Mutating a minibinder against an SRPBCC family protein

Target, an SRPBCC family protein from Methylococcus: MPADHFDLVTRWRLDAPAEKVWQVLSDAERWPEWWPCVEAVEKIDPGGTNGENSLWAYTWKTMLPYRLRLEFRMTRIAAPVLLEADVRGDVAGRGLCRIYRQEHRTVVQYEWNVRLCRSWMKRLAPLARPVFLWNHRMVMRQGEASLAARLASDGGTLSPDPPARHGGAVTAGACSAPPRHSIQESRPPR

Starting binder: VTHKFSYKEKKEIMQELMRIVIKKAKNGGGGNPEEIRELLTKAMKALEEGNPEEVAELIDKLAKV

Every structure and binding effect described here is a computed prediction, not a measurement.

1. Q: How does the binder with K11L and R37K rank against the starting design? A: The starting design is predicted to bind far more strongly, and is kept. In its first helix, K11 rests on target M63. In its second, R37 lies against target L127 and P130 and hydrogen-bonds to the backbone of P126. Lysine keeps arginine's charge but offers fewer hydrogen-bond donors. The variant cannot be placed reliably, so its contacts are unknown.

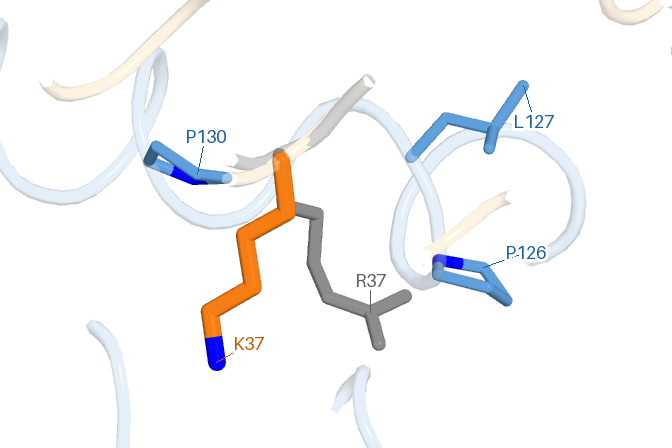
R37K near target P126, L127 and P130, with the variant laid onto the earlier pose (old side chain gray, new one orange, target residues blue). The close-ups each come from a single predicted structure, whose polar contacts are dashed; the text counts only contacts that most of the models share.

2. Q: Do K11V and I22M make the complex less stable? A: Yes, predicted stability falls. Binder V11 only grazes target M63 and W134, perhaps because valine lacks lysine's reach. In the same helix, M22 meets target L124 just as I22 does. Elsewhere, binder K10, P33 and L47 lose their contacts with target M63, L127 and W134, respectively.

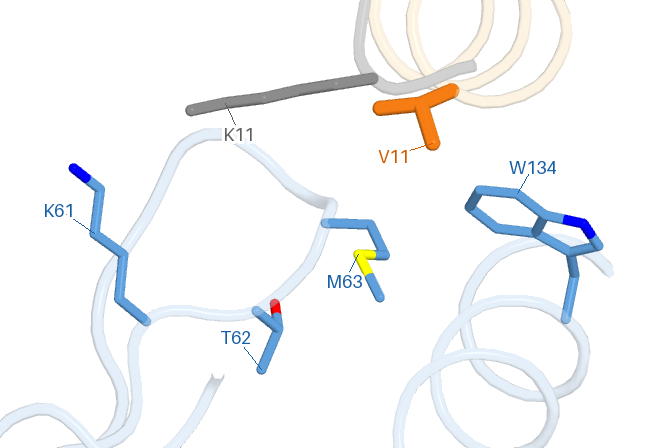
K11V beside target K61, T62, M63 and W134.

3. Q: Do K11L and L47E impair binding? A: Yes, severely, according to the prediction. Binder L11 still touches target M63, and E47 in the second helix still touches target W134. That puts a carboxylate where leucine offers the aromatic ring a nonpolar surface, plausibly a poor exchange, and binder E48 loses its hydrogen bond to the same tryptophan. K11L is also in round 1, however, so it may share the cost.

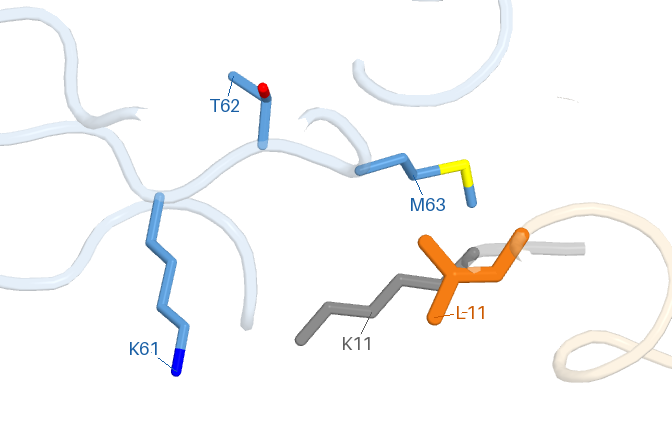
K11L beside target K61, T62 and M63.

4. Q: What effect do K10M and P33I have on binding strength? A: Predicted strength is about the same, and the starting design stays. Binder M10 keeps lysine's contact with target M63 and also reaches W134, while I33 takes over proline's place against target L127. Both suit these nonpolar partners, but any gain may be offset as binder M44 leaves target V131 and binder E48 loses its hydrogen bond to W134.

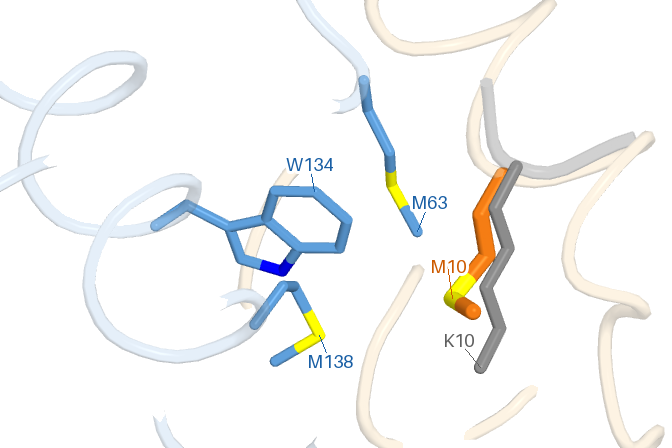
K10M among target M63, W134 and M138.

5. Q: Which binds more strongly, the variant with K10A and K11R or the best design so far? A: The best design so far, by prediction. Binder A10 is too short to do more than brush target M63 and W134. Binder R11 stays on M63 and adds a hydrogen bond to the backbone of target T62, but binder Q15 loses its own to the M63 backbone. A new hydrogen bond need not be a net gain.

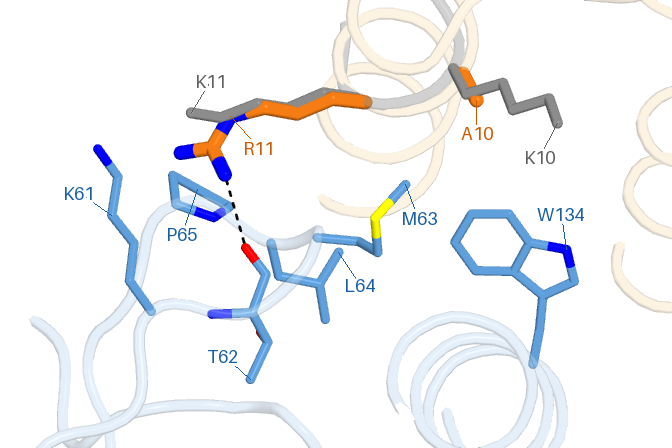
K10A and K11R near target K61 to P65 and W134.

6. Q: Is the association less stable with Y7N and K10R? A: Yes, it is predicted to be far less stable. Binder Y7 and K10 both lean on M63 in a target loop. Small, polar asparagine may cover that methionine poorly compared with an aromatic ring, but the variant has no dependable modelled position and the two mutations cannot be separated.

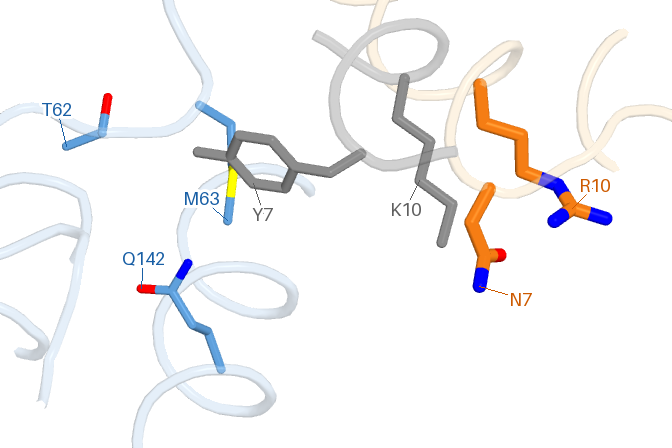
Y7N and K10R near target T62, M63 and Q142.

7. Q: Is binding impaired by P33V and R37Y? A: Yes, predicted binding is much weaker, with no clear placement on the target. Binder P33 and R37 both contact target L127, and R37 also bonds to the P126 backbone. Isoleucine at position 33 is tolerated in round 4, so suspicion falls more on exchanging a flexible, charged arginine for a rigid ring.

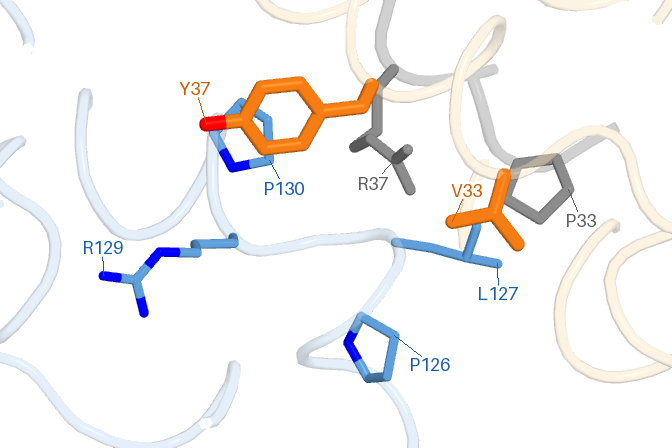
P33V and R37Y near target P126, L127, R129 and P130.

8. Q: How do K10E and E48D affect binding strength? A: Predicted strength drops sharply. Binder E48 lies against target W134, hydrogen-bonds to it and forms salt bridges with target R137 and R141. Aspartate has the same charge but may be too short for this network, while K10E reverses a charge beside target M63. The modelled complex is too uncertain to show which matters.

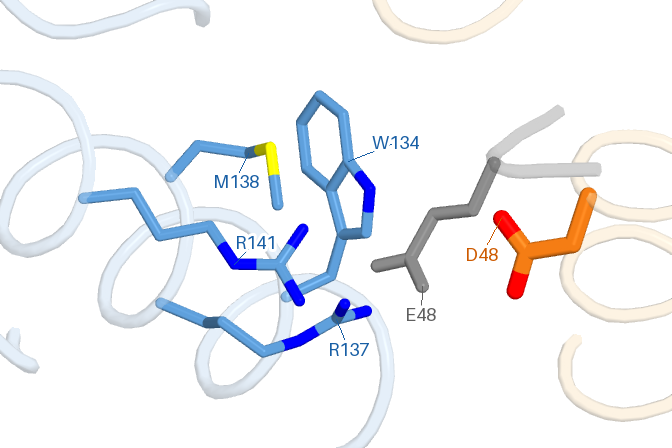
E48D near target W134, R137, M138 and R141.

9. Q: Where does the variant with Q15M and L40V rank against the best design so far? A: Far below it in predicted binding. Binder M15 still touches target P65, but cannot make glutamine's hydrogen bond to the M63 backbone. In the second helix, L40 spans target P130 and V131, whereas the shorter V40 reaches only P130. Binder P33 and R37 also come away from target L127, suggesting a looser fit along that helix.

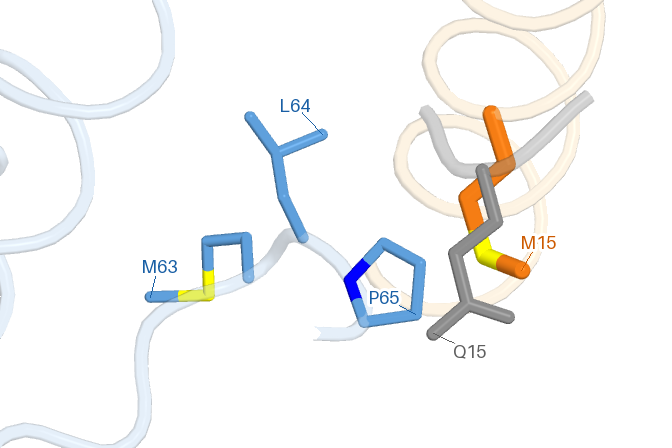
Q15M beside target M63, L64 and P65.

10. Q: Do Q15L and M44Q destabilize the association? A: Yes, greatly in the prediction, which yields no trustworthy arrangement of the pair. Leucine at binder position 15 cannot hydrogen-bond to the target loop through its side chain. Glutamine at 44 would bring a polar amide to where methionine covers target P130, V131 and W134. Either mismatch could contribute.

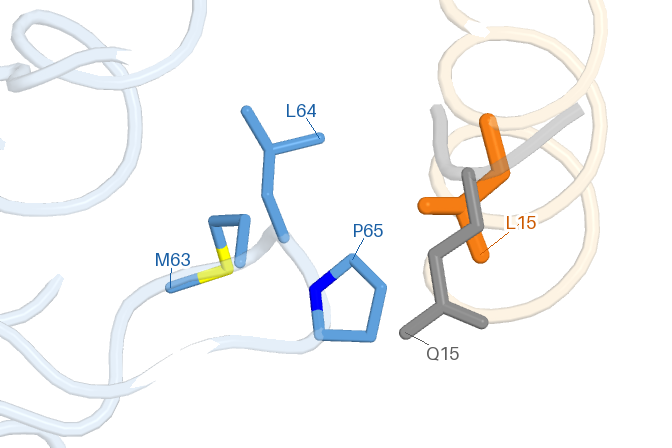
Q15L beside target M63, L64 and P65.

11. Q: Do E16R and E53D hinder binding? A: No, they improve predicted binding, and both are carried forward. Binder position 16 in the first helix and 53 in the third make no lasting contact with the target before or after, and binder K10 actually loses its contact with target M63. The contacts do not explain the gain. A less negative overall charge or an effect on the binder's own fold might contribute.

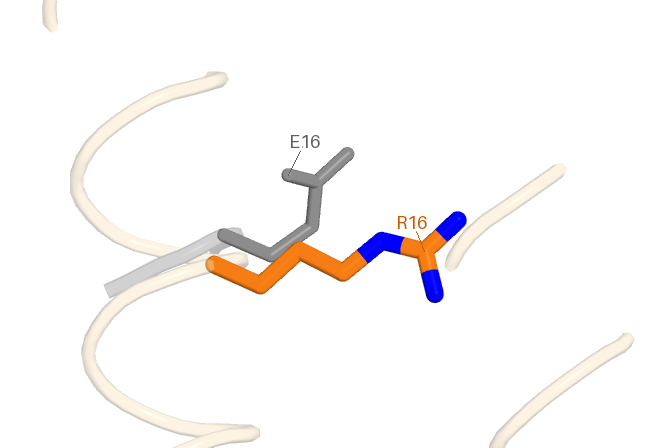
E16R, with no target residue close enough to be drawn.

12. Q: What do Y7F and Q15N do to binding strength? A: Predicted strength decreases, so the round 11 design stays. There, binder Y7 touches target M63 and Q142 and hydrogen-bonds to Q142, while F7, lacking the hydroxyl, keeps only M63. Binder N15 retains target P65 but loses the bond to the M63 backbone, probably because its amide sits on a shorter side chain. Binder M14 also leaves target M63, L64 and N135.

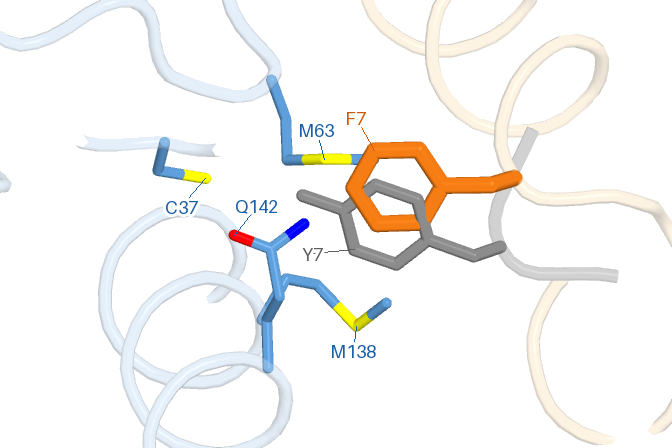
Y7F among target C37, M63, M138 and Q142.

13. Q: Which binds more strongly, the variant with Y7F and M44P or the best design so far? A: The variant is predicted to be stronger, and both mutations are kept. Binder F7 again has no hydrogen bond to target Q142, but now nestles against M63, M138 and Q142. Binder P44 holds target V131 and W134 while giving up methionine's contact with P130. Binder Q15 gains a bond to the target L64 backbone, and binder I22 reaches target Y66.

Proline often bends a helix and may reseat the binder here. Since Y7F appears in both rounds 12 and 13, the difference lies with its partner mutations.

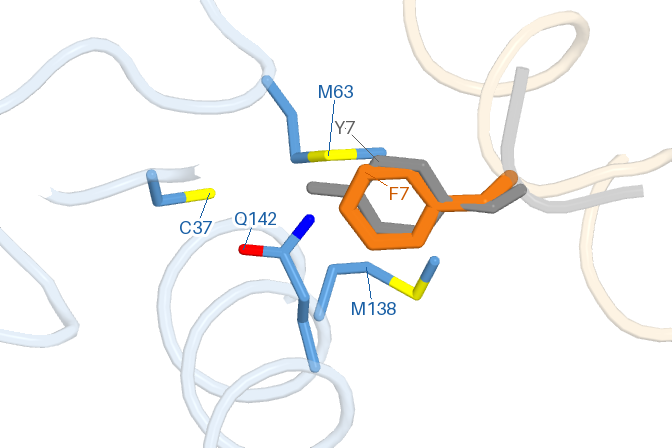
Y7F among target C37, M63, M138 and Q142.

14. Q: Does the complex become less stable with M14K and E48Q? A: Yes, predicted stability falls steeply, and no convincing placement emerges. Binder M14 sits against target V131 and W134, a nonpolar patch where lysine's charge would probably be costly. Glutamine matches the length of binder E48 but lacks the charge for its salt bridge with target R141.

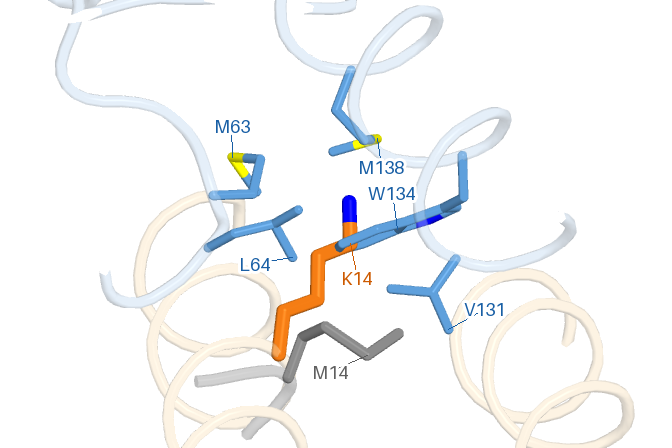
M14K near target M63, L64, V131, W134 and M138, with the variant laid onto the earlier pose.

15. Q: Do P44V and A56K impair binding? A: Yes, predicted binding weakens, and the round 13 design stays. Binder P44 contacts target V131 and W134, whereas V44 contacts P130 and W134. Position 56, in the third helix, has no sustained target contact either way. Despite gains elsewhere, binder F7 loses target M138 and Q142, and binder K10 loses W134. Proline's shape may matter beyond its being nonpolar, though A56K could also contribute.

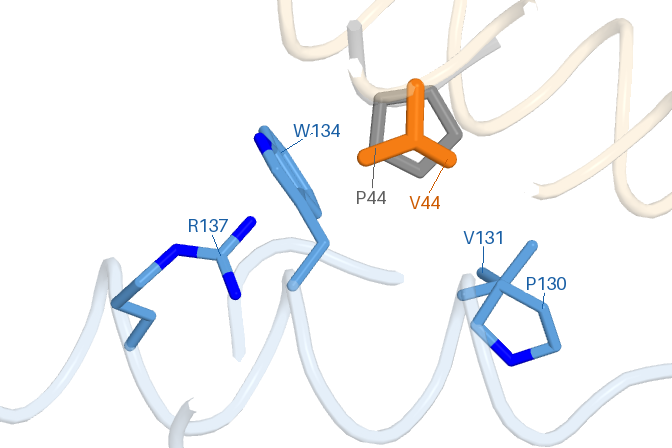
P44V beside target P130, V131, W134 and R137.

16. Q: What is the impact of M18T and E57K on binding strength? A: Predicted strength increases, and both are carried forward. Binder M18 presses on target P65 and V131, while T18 only skims these and L64. Binder position 57 has no regular target contact before or after. Yet binder A25 now meets target W120 and L124, and binder I36 meets L127. The smaller threonine may let the helices settle closer, although the charge reversal at 57 could matter too.

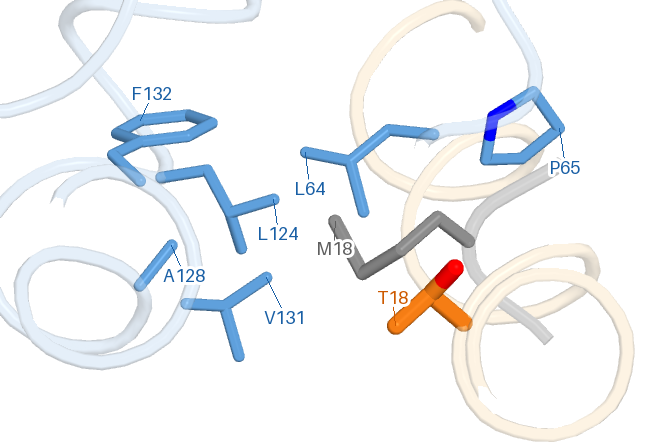
M18T among target L64, P65, L124, A128, V131 and F132.

17. Q: How does the variant with R19I and R37M rank against the best design so far? A: Its predicted binding is far weaker. Binder I19 rests on target P65, which R19 hardly reaches, and binder M37 adds target A128 to arginine's contact with L127. However, binder K10, V21 and I22 lose target M138, L124 and P65, respectively. Both mutations also remove a positive charge, so more local packing may not repay the wider changes.

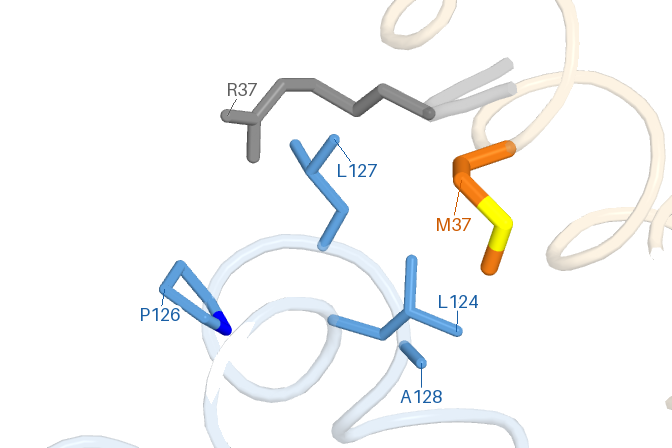
R37M beside target L124, P126, L127 and A128.

18. Q: Do R19K and L40F make the association less stable? A: Yes, much less stable in the prediction, so neither is kept. Binder K19 keeps its charge and moves onto target P65. Binder L40 fits against target L127, A128 and V131, but F40 loses L127. Binder V21 leaves target L124, and binder I22 leaves P65 and W120. The ring may be too bulky, though these losses partly repeat round 17 and could stem from replacing R19.

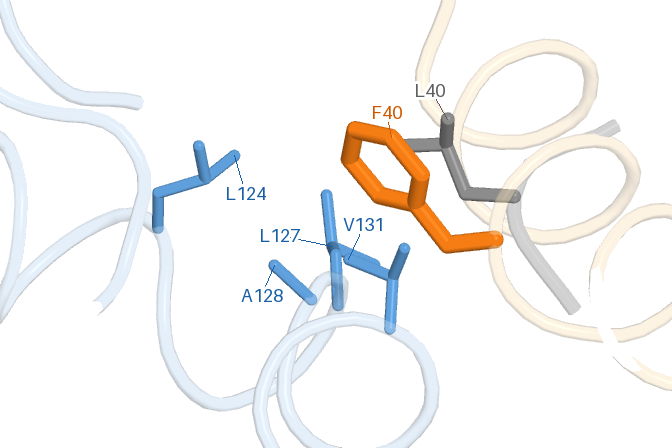
L40F near target L124, L127, A128 and V131, with the old binder laid onto the new pose.

The best design overall comes from round 16 and carries Y7F, E16R, M18T, M44P, E53D and E57K. It is predicted to bind far better than the start, with a confidently modelled interface.

Final binder: VTHKFSFKEKKEIMQRLTRIVIKKAKNGGGGNPEEIRELLTKAPKALEEGNPDEVAKLIDKLAKV

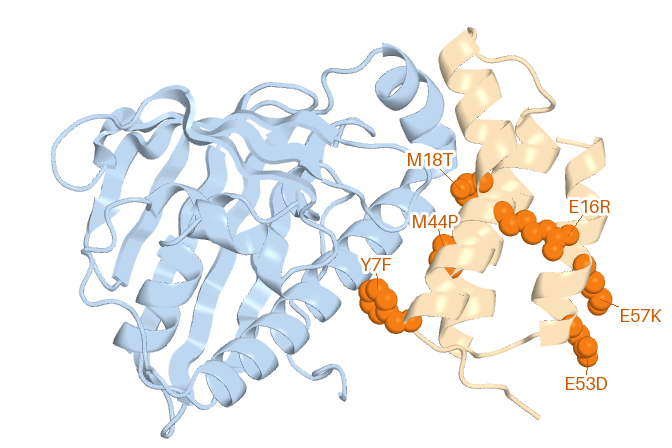
The final complex, with the target pale blue, the binder pale orange and the side chains that differ from the start as orange spheres.

What does this target want from a binder? The predictions favor two helices covering its loop from M63 to Y66 and its helical surface from W120 to Q142, though paired mutations leave each position's preference an inference. On the first binder helix, they favor an aromatic ring at 7 against target M63 and M138, long side chains at 10 and 11, with lysine preferred at 11, and nonpolar M14 against target V131 and W134. Glutamine at 15 supplies a hydrogen bond to the loop backbone. A small residue at 18 accompanies the packing of binder V21, I22 and A25 around target W120 and L124.

On the second binder helix, they favor I36 and R37 against target L127, leucine at 40, and proline at 44 against target P130, V131 and W134. Binder L47 and E48 also meet W134, with glutamate providing the length and charge to reach target R141.

The predictions disfavor new charges at binder positions 14 and 47, a smaller or bulkier residue at 40, and every tested replacement of K11, Q15, R19, R37 or E48, even conservative ones. They also reward some variants mutated away from the interface, for reasons the contacts leave open.